Fitting an antibody Fv to plant ubiquitin-related modifier 1

This site asks a binder to handle several kinds of chemistry at once: exposed hydrophobic side chains on a sheet, nearby charges of both signs, and a C-terminal tail ending in glycines that offer only backbone. The target is the ubiquitin-related modifier 1 homolog of flowering plants (Mesangiospermae). All structures here are computed, and every verdict on binding is a prediction from a modelled interface, not a measurement.

Target: MQLTLEFGGGLELLCDSVKSHNINVDPQDGEEQLTMKNLLSWVRTNVIKERPEMFMKGDSVRPGVLVLVNDTDWELSGQLETVLEEKDNVVFISTLHGG

Starting Fv: VH: QITLKESGPTLVKPTQTLTLTCTFSGFSLATEDPIISWIRQPPGKALEWLASIIFKDIKIYNPSLKSRLTVTKDTSKNQVVLTMTNMDPVDTATYYCARTKHLKMAYWGQGTLVTVSS VL: DIQMTQSPSSLSTSVGDRVTITCRASQDILFLLAWYQQKPGKAPKLLIYDATSLASGVASRFSGSGSGTDFTFTISSLQPEDVATYFCQQVYELPTTFGQGTKLEIK

Predicted structure:
């Protein structure tokens, strides 16, 4: 499954200042769908290069990070249980001190 | 020179709706993508964050006030507008708008005191 | 919400003295803390971001330290123009929250 990841508000510093990433991520074995929980785990391991606590707390994003799927707040699609589809655009934004 | 200026009423009666406007000079909301925030300070008390507009025109609100707040952006006027409903005397404060582009650079308006009383 | 508690609430000291103000977060905020200066009738001015980094154009006598829950703001040698209220802000989570402030005066 091909996705676009975007980082903003300073989160791009955790991945060599690269704001936009084209990635290919598949559902885990025995699963038919890719969820945001699965994507976050993959991003933590494969994209985040330093200071992962700035991005995640436990299995979810740090509370100050907003998550958008196709420009819509992930809260409207089920947060960690949001089902991702081919060519979805996922944005991670650290709020209030961006730049 | 980047400047921000808050404008609106200085006296509001309880239950009325407050509308404050932040007008920007020295940059364009249409071409830049800054974080714009509304913050208030009751006399002698801590600052309280109210709302922000961040990039992609996303609006975020303080959960304790979310039902009373609306923030809008008007790029043609180079303005951001805060609306706060059902004002109460405890909402008496100086209201600031602020812009953050870089963590080490922040621009604040001079603030406007809004008094809520009968 | 994360509560930010400053100490002391007020401080009176002499020009040239070292000033220390502390800020405690009710939970771990990593290094995501800012320090501001506010003079009467004026907007706040950012001094320190990310707990230790000096903001652009800020005098080198100002510094910050700490991480996690305990943070310290220092003025190495107090100047007359440093009379102000100083406060911290956590930017770790929403809502972003501020300390109640420390009023600094000169004897």
């Amino acid at each position: 499954m091909q996705l676009t990841l975007e980082f903003g508000g300073g989160l791009e510093l955790l991945c060599d200042s690269v704001k936009s990433h084209n990635i290919n991520v598949d559902p885990q074995d025995g699963e038919e769908q890719l969820t945001m929980k699965n994507l976050l785990s993959w991003v933590r391991t494969n994209v985040i290069k330093e200071r992962p606590e700035m991005f995640m707390k436990g299995d979810s994003v740090r509370p100050g990070v907003l998550v958008l799927v196709n420009d819509t707040d992930w809260e409207l699609s089920g947060q960690l249980e949001t089902v991702l589809e081919e060519k979805d655009n996922v944005v991670f934004i650290s709020t209030l001190h961006g730049g | 020179q980047i400047t921000l200026k808050e404008s609106g009423p200085t006296l509001v009666k309880p239950t009325q709706t407050l509308t404050l406007t932040c007008t920007f000079s020295g940059f364009s909301l249409a071409t830049e993508d800054p974080i714009i925030s509304w913050i208030r300070q009751p006399p002698g008390k801590a600052l309280e964050w109210l709302a922000s507009i961040i990039f992609k025109d996303i609006k975020i609100y303080n959960p304790s006030l979310k039902s009373r707040l609306t923030v809008t952006k008007d790029t043609s006027k180079n303005q951001v507008v805060l609306t706060m409903t059902n004002m109460d005397p405890v909402d008496t404060a100086t209201y600031y708008c602020a812009r953050t582009k870089h963590l080490k650079m922040a621009y604040w308006g001079q603030g406007t005191l809004v008094t809520v009383s009968s | 919400d994360i509560q930010m508690t400053q100490s002391p609430s007020s401080l009176s000291t002499s020009v040239g003295d070292r000033v220390t103000i502390t800020c405690r977060a009710s939970q771990d905020i990593l290094f995501l803390l800012a320090w501001y200066q506010q003079k009467p009738g004026k907007a706040p001015k950012l001094l320190i971001y990310d707990a230790t980094s000096l903001a652009s154009g800020v005098a080198s006598r100002f510094s910050g330290s700490g991480s996690g829950t305990d943070f310290t703001f220092t003025i190495s040698s107090l100047q007359p123009e440093d009379v102000a209220t100083y406060f911290c802000q956590q930017v770790y989570e929403l809502p972003t929250t501020f300390g109640q402030g420390t009023k600094l005066e000169i004897k």

Numbering is sequential along each chain. At the start, heavy-chain CDR-H2 lies against the target's sheet at Leu68, Val91 and Ile93, while CDR-H3 meets His97 in its tail. Light-chain CDR-L1 covers the area around target Met54, and CDR-L3 reaches target Arg62, Pro63 and Leu96.

1. Incorporating glutamate in place of heavy-chain Phe55 and glycine in place of heavy-chain Leu103 is predicted to boost affinity. The phenylalanine lies on target Val91 and Ile93, whereas the glutamate sits against target Gly8, hydrogen-bonds to the Gly9 backbone and pairs with Lys19. The glycine gives up leucine's contact with target His97 and only grazes Gly98 and Gly99. Heavy-chain Lys56 also trades its salt bridge to target Asp71 for contact with Val91. A carboxylate plausibly suits this polar edge of the sheet, though the two effects cannot be separated. Both replacements are carried forward.

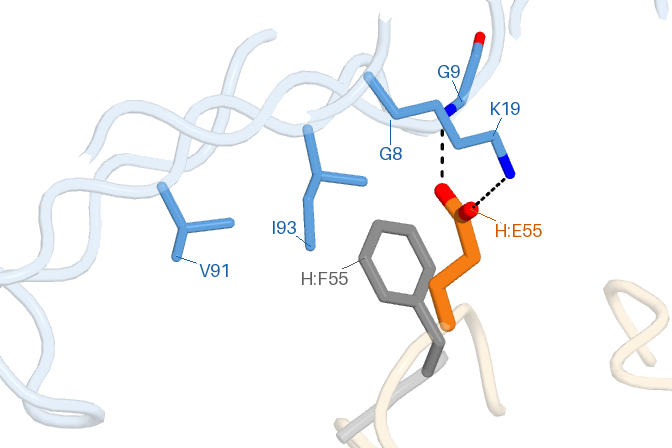
Glutamate (orange) in place of heavy-chain Phe55 (gray), with target Gly8, Gly9, Lys19, Val91 and Ile93 (blue). Throughout, dashed lines are the polar contacts of just the one model drawn; the discussion ignores those that don't recur across predictions.

2. The variant with phenylalanine in place of heavy-chain Ser52 and alanine in place of heavy-chain Gly103 has lower predicted affinity than the best design so far. In CDR-H2, the serine only brushes target Leu96, while the ring presses on Thr95 and Leu96. The alanine meets target Gly98, and heavy-chain Glu55 loses its salt bridge. The added bulk may crowd the tail, and neither replacement is kept.

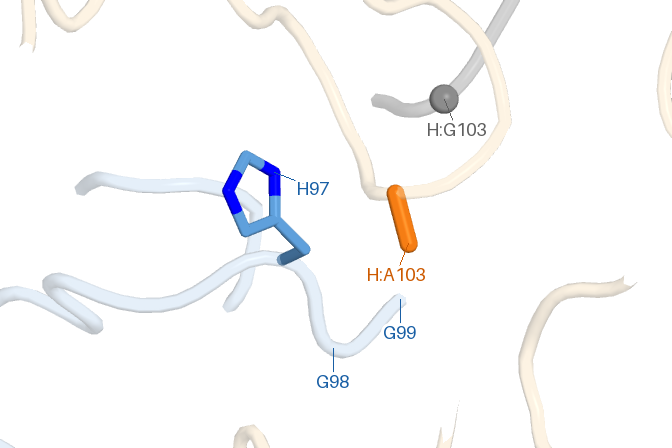
Alanine in place of heavy-chain Gly103, with target His97, Gly98 and Gly99.

3. If the binder acquires asparagine in place of heavy-chain Glu55 and arginine in place of light-chain Glu93, the complex is expected to be far less stable. Beforehand, Glu55 engages target Gly8, Gly9 and Lys19, and Glu93 rests on target Pro63. The variant cannot be placed reliably on the target, so there are no new contacts to explain the drop. Both glutamates stay.

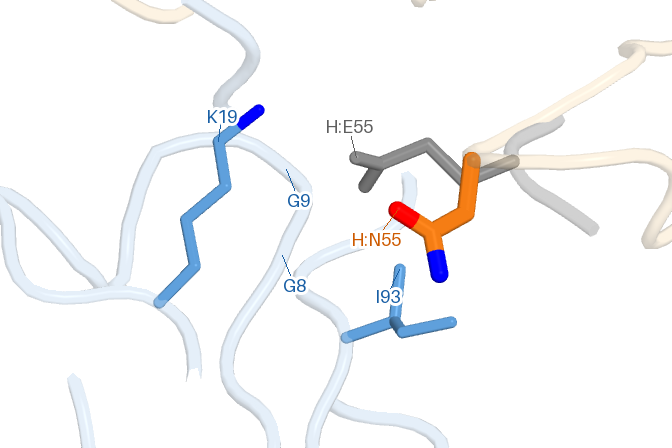
Asparagine in place of heavy-chain Glu55, with target Gly8, Gly9, Lys19 and Ile93.

4. Incorporating serine in place of heavy-chain Thr100 and phenylalanine in place of heavy-chain His102 leaves predicted affinity about the same. Serine, like threonine, merely skims the tail. The phenylalanine extends the histidine's contact with target Gly10 to Gly9 and Leu13, but this broader CDR-H3 footprint brings no evident net benefit, and the pair is set aside.

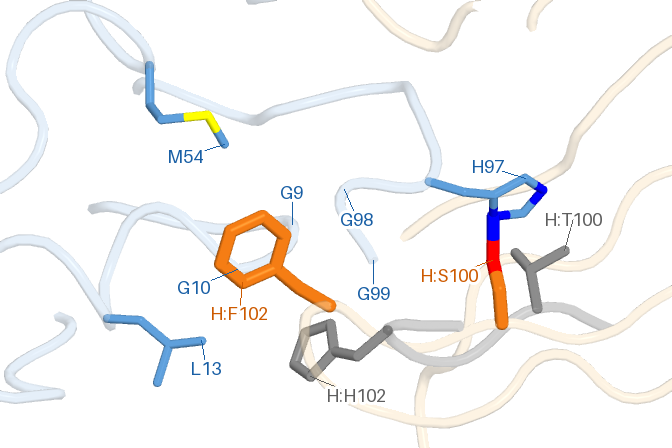
Serine and phenylalanine in place of heavy-chain Thr100 and His102, with target Gly9, Gly10, Leu13 and His97.

5. The variant with glycine in place of heavy-chain Ile58 and valine in place of light-chain Leu94 loses predicted affinity. The isoleucine's light contacts with target Leu66, Leu68 and Ile93 disappear, and the shorter valine holds target Leu96 but not Thr95. Heavy-chain Thr100 picks up target Gly98, apparently too little to repay the lost hydrophobic surface. Neither replacement is kept.

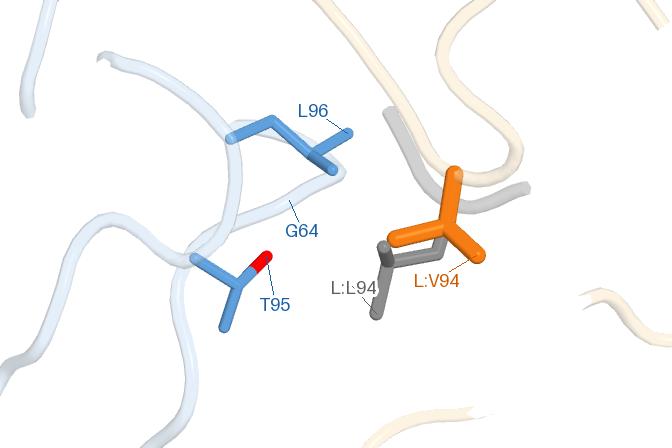
Valine in place of light-chain Leu94, with target Gly64, Thr95 and Leu96.

6. With aspartate in place of heavy-chain Lys101, the modelled complex is more stable. This CDR-H3 lysine grazes target Gly98 and Gly99, while the aspartate has no lasting target contact. Heavy-chain Glu55 gains target Ile93 but loses its bridge to Lys19, and light-chain Val91 slips from target Leu96. These contacts do not readily explain the gain. One possibility is that a less positive loop better suits a site bearing several basic residues. Asp101 joins the best design so far.

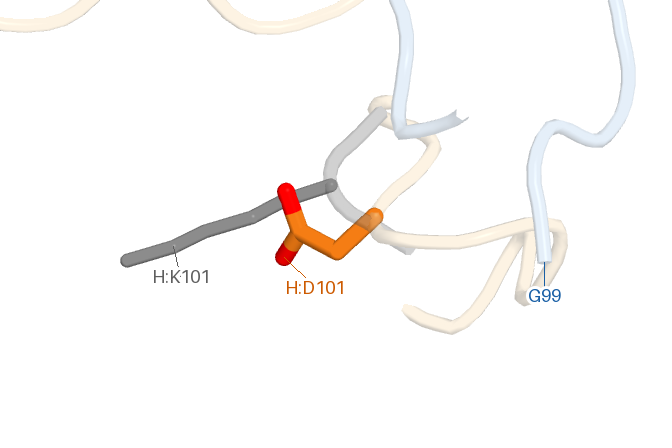
Aspartate in place of heavy-chain Lys101, with target Gly99.

7. Introducing aspartate in place of light-chain Leu30 is not expected to alter affinity appreciably. The leucine lies against target Glu53, whereas the aspartate forms salt bridges with target Lys57 and Arg62. The heavy chain gains contacts along the tail, but light-chain Leu32, Asp50 and Val91 all release target His97. Gains and losses may cancel, especially as exposed charges must shed water to pair. Leu30 stays in the best design so far.

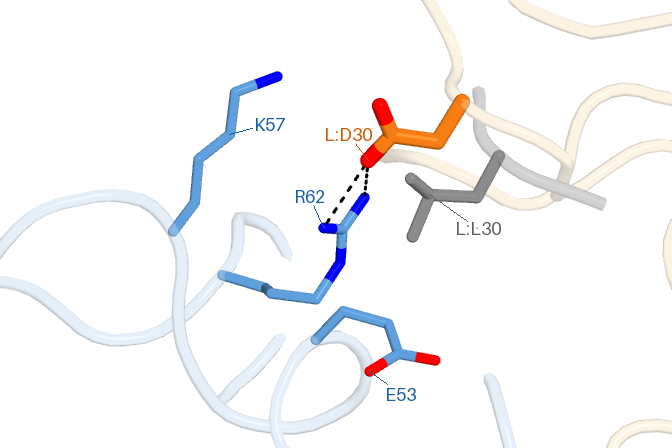
Aspartate in place of light-chain Leu30, with target Glu53, Lys57 and Arg62.

8. The variant with methionine in place of light-chain Leu32 roughly maintains its predicted affinity. Both side chains lie against target Met54, Arg62 and His97, so a hydrophobic residue of similar size seems to do the same job. The leucine is retained.

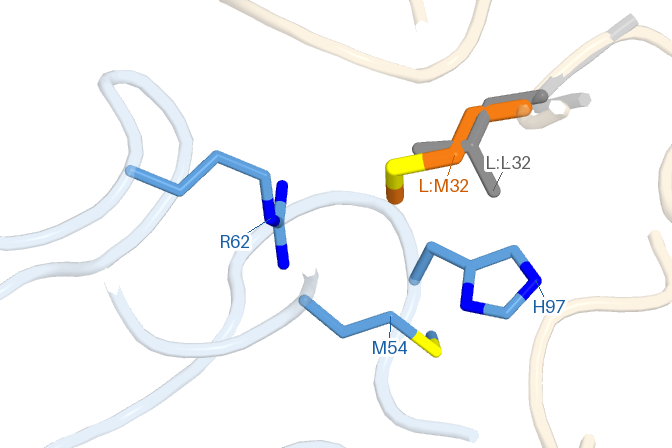
Methionine in place of light-chain Leu32, with target Met54, Arg62 and His97.

9. If the binder takes leucine in place of heavy-chain Glu55, the complex is predicted to be less stable. The leucine settles on target Leu68, Val91 and Ile93, giving up Gly8 and the hydrogen bond to Gly9. Neighbouring heavy-chain Lys56 loses its salt bridge to target Glu6. Gains elsewhere, including a backbone hydrogen bond from light-chain Tyr92 to target Gly64, do not compensate. This single replacement suggests that polar anchoring matters more here than extra hydrophobic contact, and Glu55 stays.

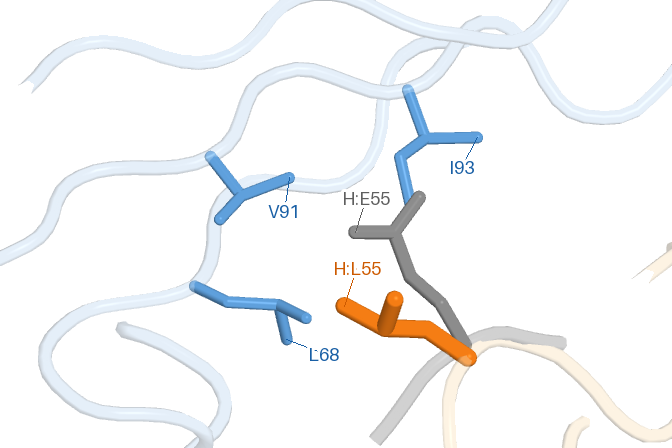
Leucine in place of heavy-chain Glu55, with the earlier binder superposed on the new pose beside target Leu68, Val91 and Ile93.

10. Incorporating phenylalanine in place of heavy-chain His102 and glutamate in place of light-chain Leu30 makes little difference to computed affinity. Residue 102 keeps its contact with target Leu13 and adds backbone hydrogen bonds to His97 and Gly98. Residue 30 leaves target Glu53 to pair with Lys57 and Arg62. As in variant 7, the light chain loses contacts with target His97, which may offset the new bonds. Neither replacement is adopted.

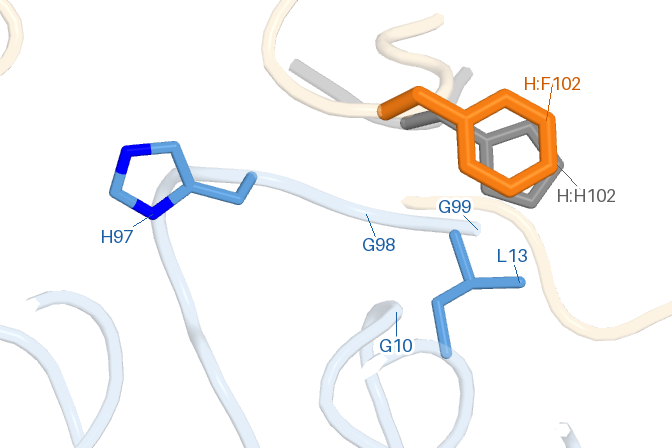
Phenylalanine in place of heavy-chain His102, with target Gly10, Leu13, His97, Gly98 and Gly99.

11. The variant with leucine in place of heavy-chain Ile35, aspartate in place of heavy-chain Gly103 and leucine in place of light-chain Phe31 has about the same predicted affinity. In CDR-H1, residue 35 goes from skirting target Ser94, Thr95 and Leu96 to resting on His97. Asp103 lacks the glycine's faint tail contacts, and Leu31 loses the ring's contact with target Met54. New contacts from heavy-chain Thr100 and His102 may balance the losses. The set is not carried forward.

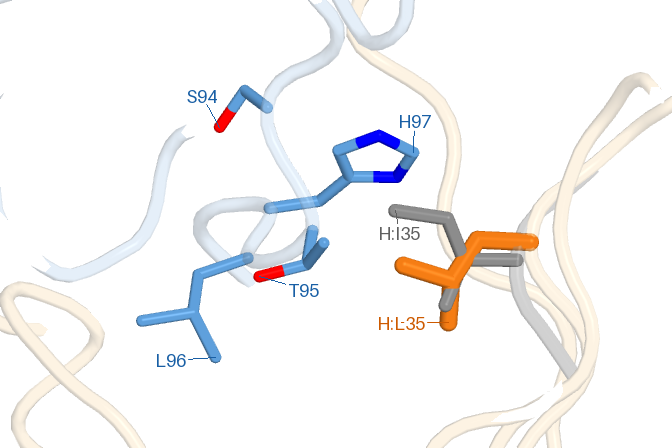
Leucine in place of heavy-chain Ile35, with target Ser94, Thr95, Leu96 and His97.

12. With tryptophan in place of heavy-chain Lys56, the modelled complex is less stable. Lysine does two jobs, laying its aliphatic stem on target Val91 and Ile93 and pairing its amine with Glu6. Tryptophan covers the same patch and reaches target Gly8, but cannot supply the charge. That loss, or the ring's bulk, probably accounts for the result, and Lys56 stays.

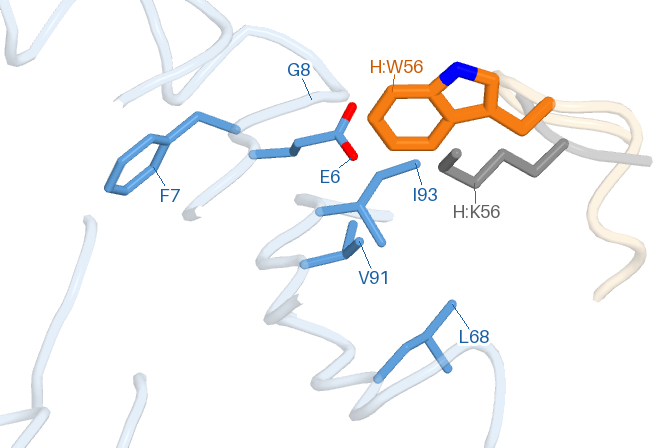
Tryptophan in place of heavy-chain Lys56, with target Glu6, Gly8, Val91 and Ile93.

13. Introducing isoleucine in place of heavy-chain Pro34 is predicted to leave affinity essentially unchanged. Neither residue makes persistent contact with the target from this CDR-H1 position. Adjacent heavy-chain Asp33 gains a salt bridge to target Lys19 without evident benefit, and the proline is retained.

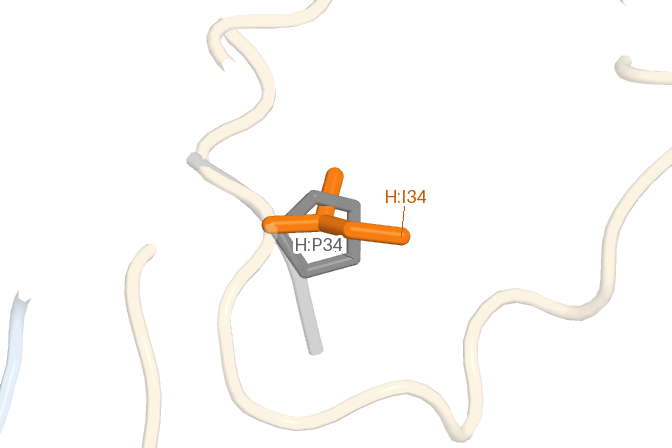
Isoleucine in place of heavy-chain Pro34, with no target residue near enough to show.

14. The variant with lysine in place of Leu30, asparagine in place of Tyr92 and methionine in place of Leu94, all light-chain residues, has far lower predicted affinity. The lysine hardly reaches target Glu53. The asparagine keeps the backbone hydrogen bond to target Arg62 but loses the ring's packing against Arg62 and Pro63, and the methionine holds target Leu96 without Thr95. Target His97 also loses light-chain contacts and meets heavy-chain Ile35. Lost packing and a positive charge near target Lys57 and Arg62 are both plausible causes. None of the replacements is kept.

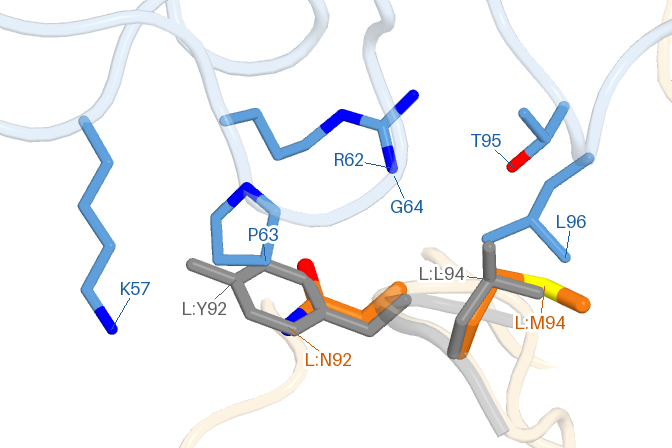
Asparagine and methionine in place of light-chain Tyr92 and Leu94, with target Arg62, Pro63, Thr95 and Leu96.

15. If the binder acquires leucine in place of heavy-chain Thr100, glycine in place of heavy-chain Lys104 and aspartate in place of light-chain Leu30, the complex is expected to be more stable. Where threonine only brushes target Leu96, leucine fits against Leu96 and His97. Residue 104 has no regular target contact in either form, but heavy-chain His102 and Gly103 now make backbone hydrogen bonds to the target His97 backbone. Asp30 again pairs with target Lys57 and Arg62, while the light chain gives up packing on His97 and a hydrogen bond to Arg62. Since Asp30 alone is neutral in variant 7, the CDR-H3 replacements probably contribute, perhaps by seating the loop along the tail. All three are carried forward.

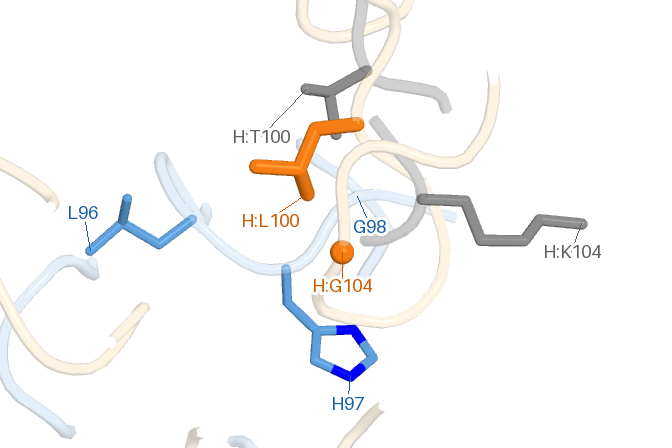
Leucine and glycine in place of heavy-chain Thr100 and Lys104, with target Leu96, His97 and Gly98.

16. Incorporating threonine in place of light-chain Val91 and proline in place of light-chain Tyr92 is predicted to reduce affinity sharply. Residue 91 grazes target Leu96 either way, while residue 92 exchanges target Pro63 for Arg62. So modest a shift hardly explains so large a drop, although proline both removes the aromatic ring and may distort CDR-L3. The pair is discarded.

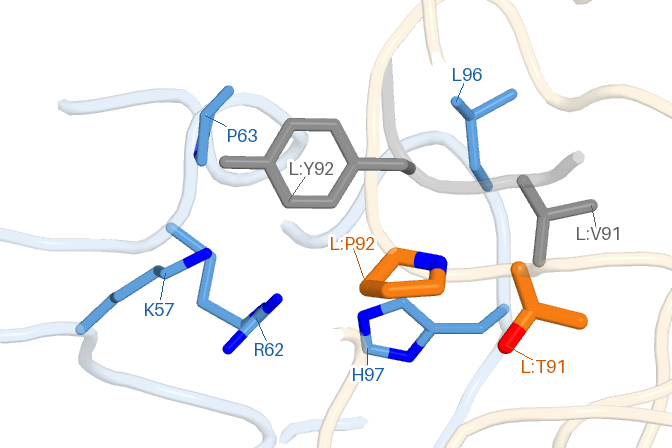
Threonine and proline in place of light-chain Val91 and Tyr92, with target Arg62, Pro63 and Leu96.

17. The variant with threonine in place of heavy-chain Ile54 and isoleucine in place of heavy-chain Glu55 has lower predicted affinity. Threonine loosens the contact with target Ile93. Ile55 still meets target Gly8 and Ile93 but lacks the hydrogen bond to Gly9 and the salt bridge to Lys19. This agrees with variant 9, though either replacement could contribute, and neither is kept.

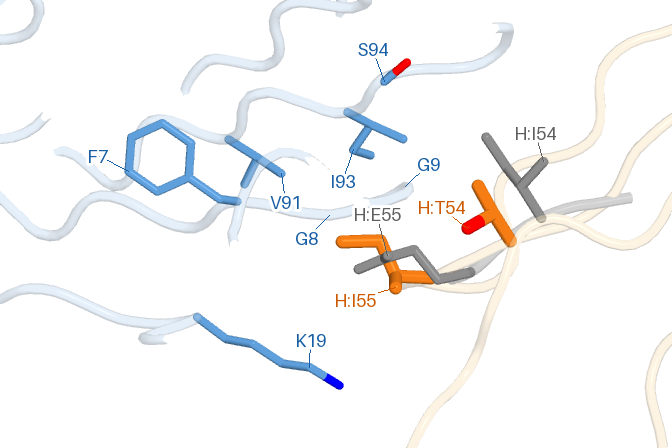
Threonine and isoleucine in place of heavy-chain Ile54 and Glu55, with target Gly8, Gly9, Lys19 and Ile93.

The best design overall is variant 15, which differs from the start by heavy-chain Glu55, Leu100, Asp101, Gly103 and Gly104, and light-chain Asp30. Its predicted binding is far better than that of the starting Fv, and its interface is modelled with moderate confidence.

Final Fv: VH: QITLKESGPTLVKPTQTLTLTCTFSGFSLATEDPIISWIRQPPGKALEWLASIIEKDIKIYNPSLKSRLTVTKDTSKNQVVLTMTNMDPVDTATYYCARLDHGGMAYWGQGTLVTVSS VL: DIQMTQSPSSLSTSVGDRVTITCRASQDIDFLLAWYQQKPGKAPKLLIYDATSLASGVASRFSGSGSGTDFTFTISSLQPEDVATYFCQQVYELPTTFGQGTKLEIK

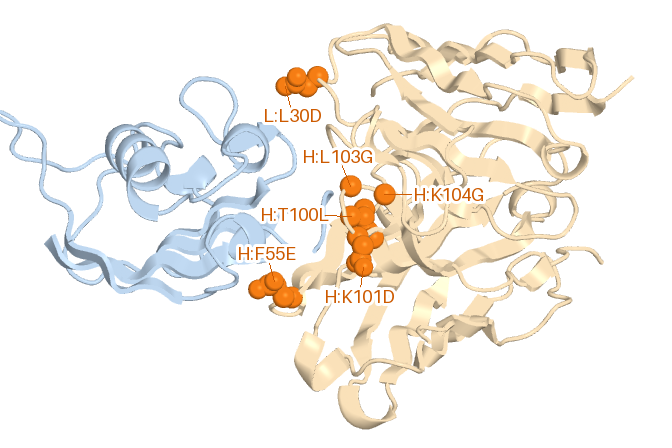
The final complex, with the target in pale blue, the binder in pale orange and side chains that differ from the start as orange spheres.

Against the target's sheet, the predictions favor hydrophobic cover with polar anchors: aliphatic residues at heavy-chain 54 and 58, glutamate at heavy-chain 55 facing target Gly9 and Lys19, and lysine at heavy-chain 56 facing target Glu6. Along the tail, they favor a CDR-H3 that offers leucine at 100 to target Leu96 and His97, lies backbone to backbone with His97, and carries aspartate rather than lysine at 101. The support for heavy-chain 55, 56 and 101 comes from single replacements, while that for 54, 58, 100 and the glycines at 103 and 104 comes only from combinations.

On the light chain, the favored design keeps aromatic Tyr92 against target Pro63 and Leu94 against target Leu96, again on the evidence of combinations. An acid at light-chain 30 pairs with target Lys57 and Arg62, though aspartate alone brings no predicted gain. The predictions argue against trading the CDR-H2 charges for hydrophobic bulk and, less directly, against crowding the tail from heavy-chain 52, trimming the aliphatic contacts or removing the ring at light-chain 92.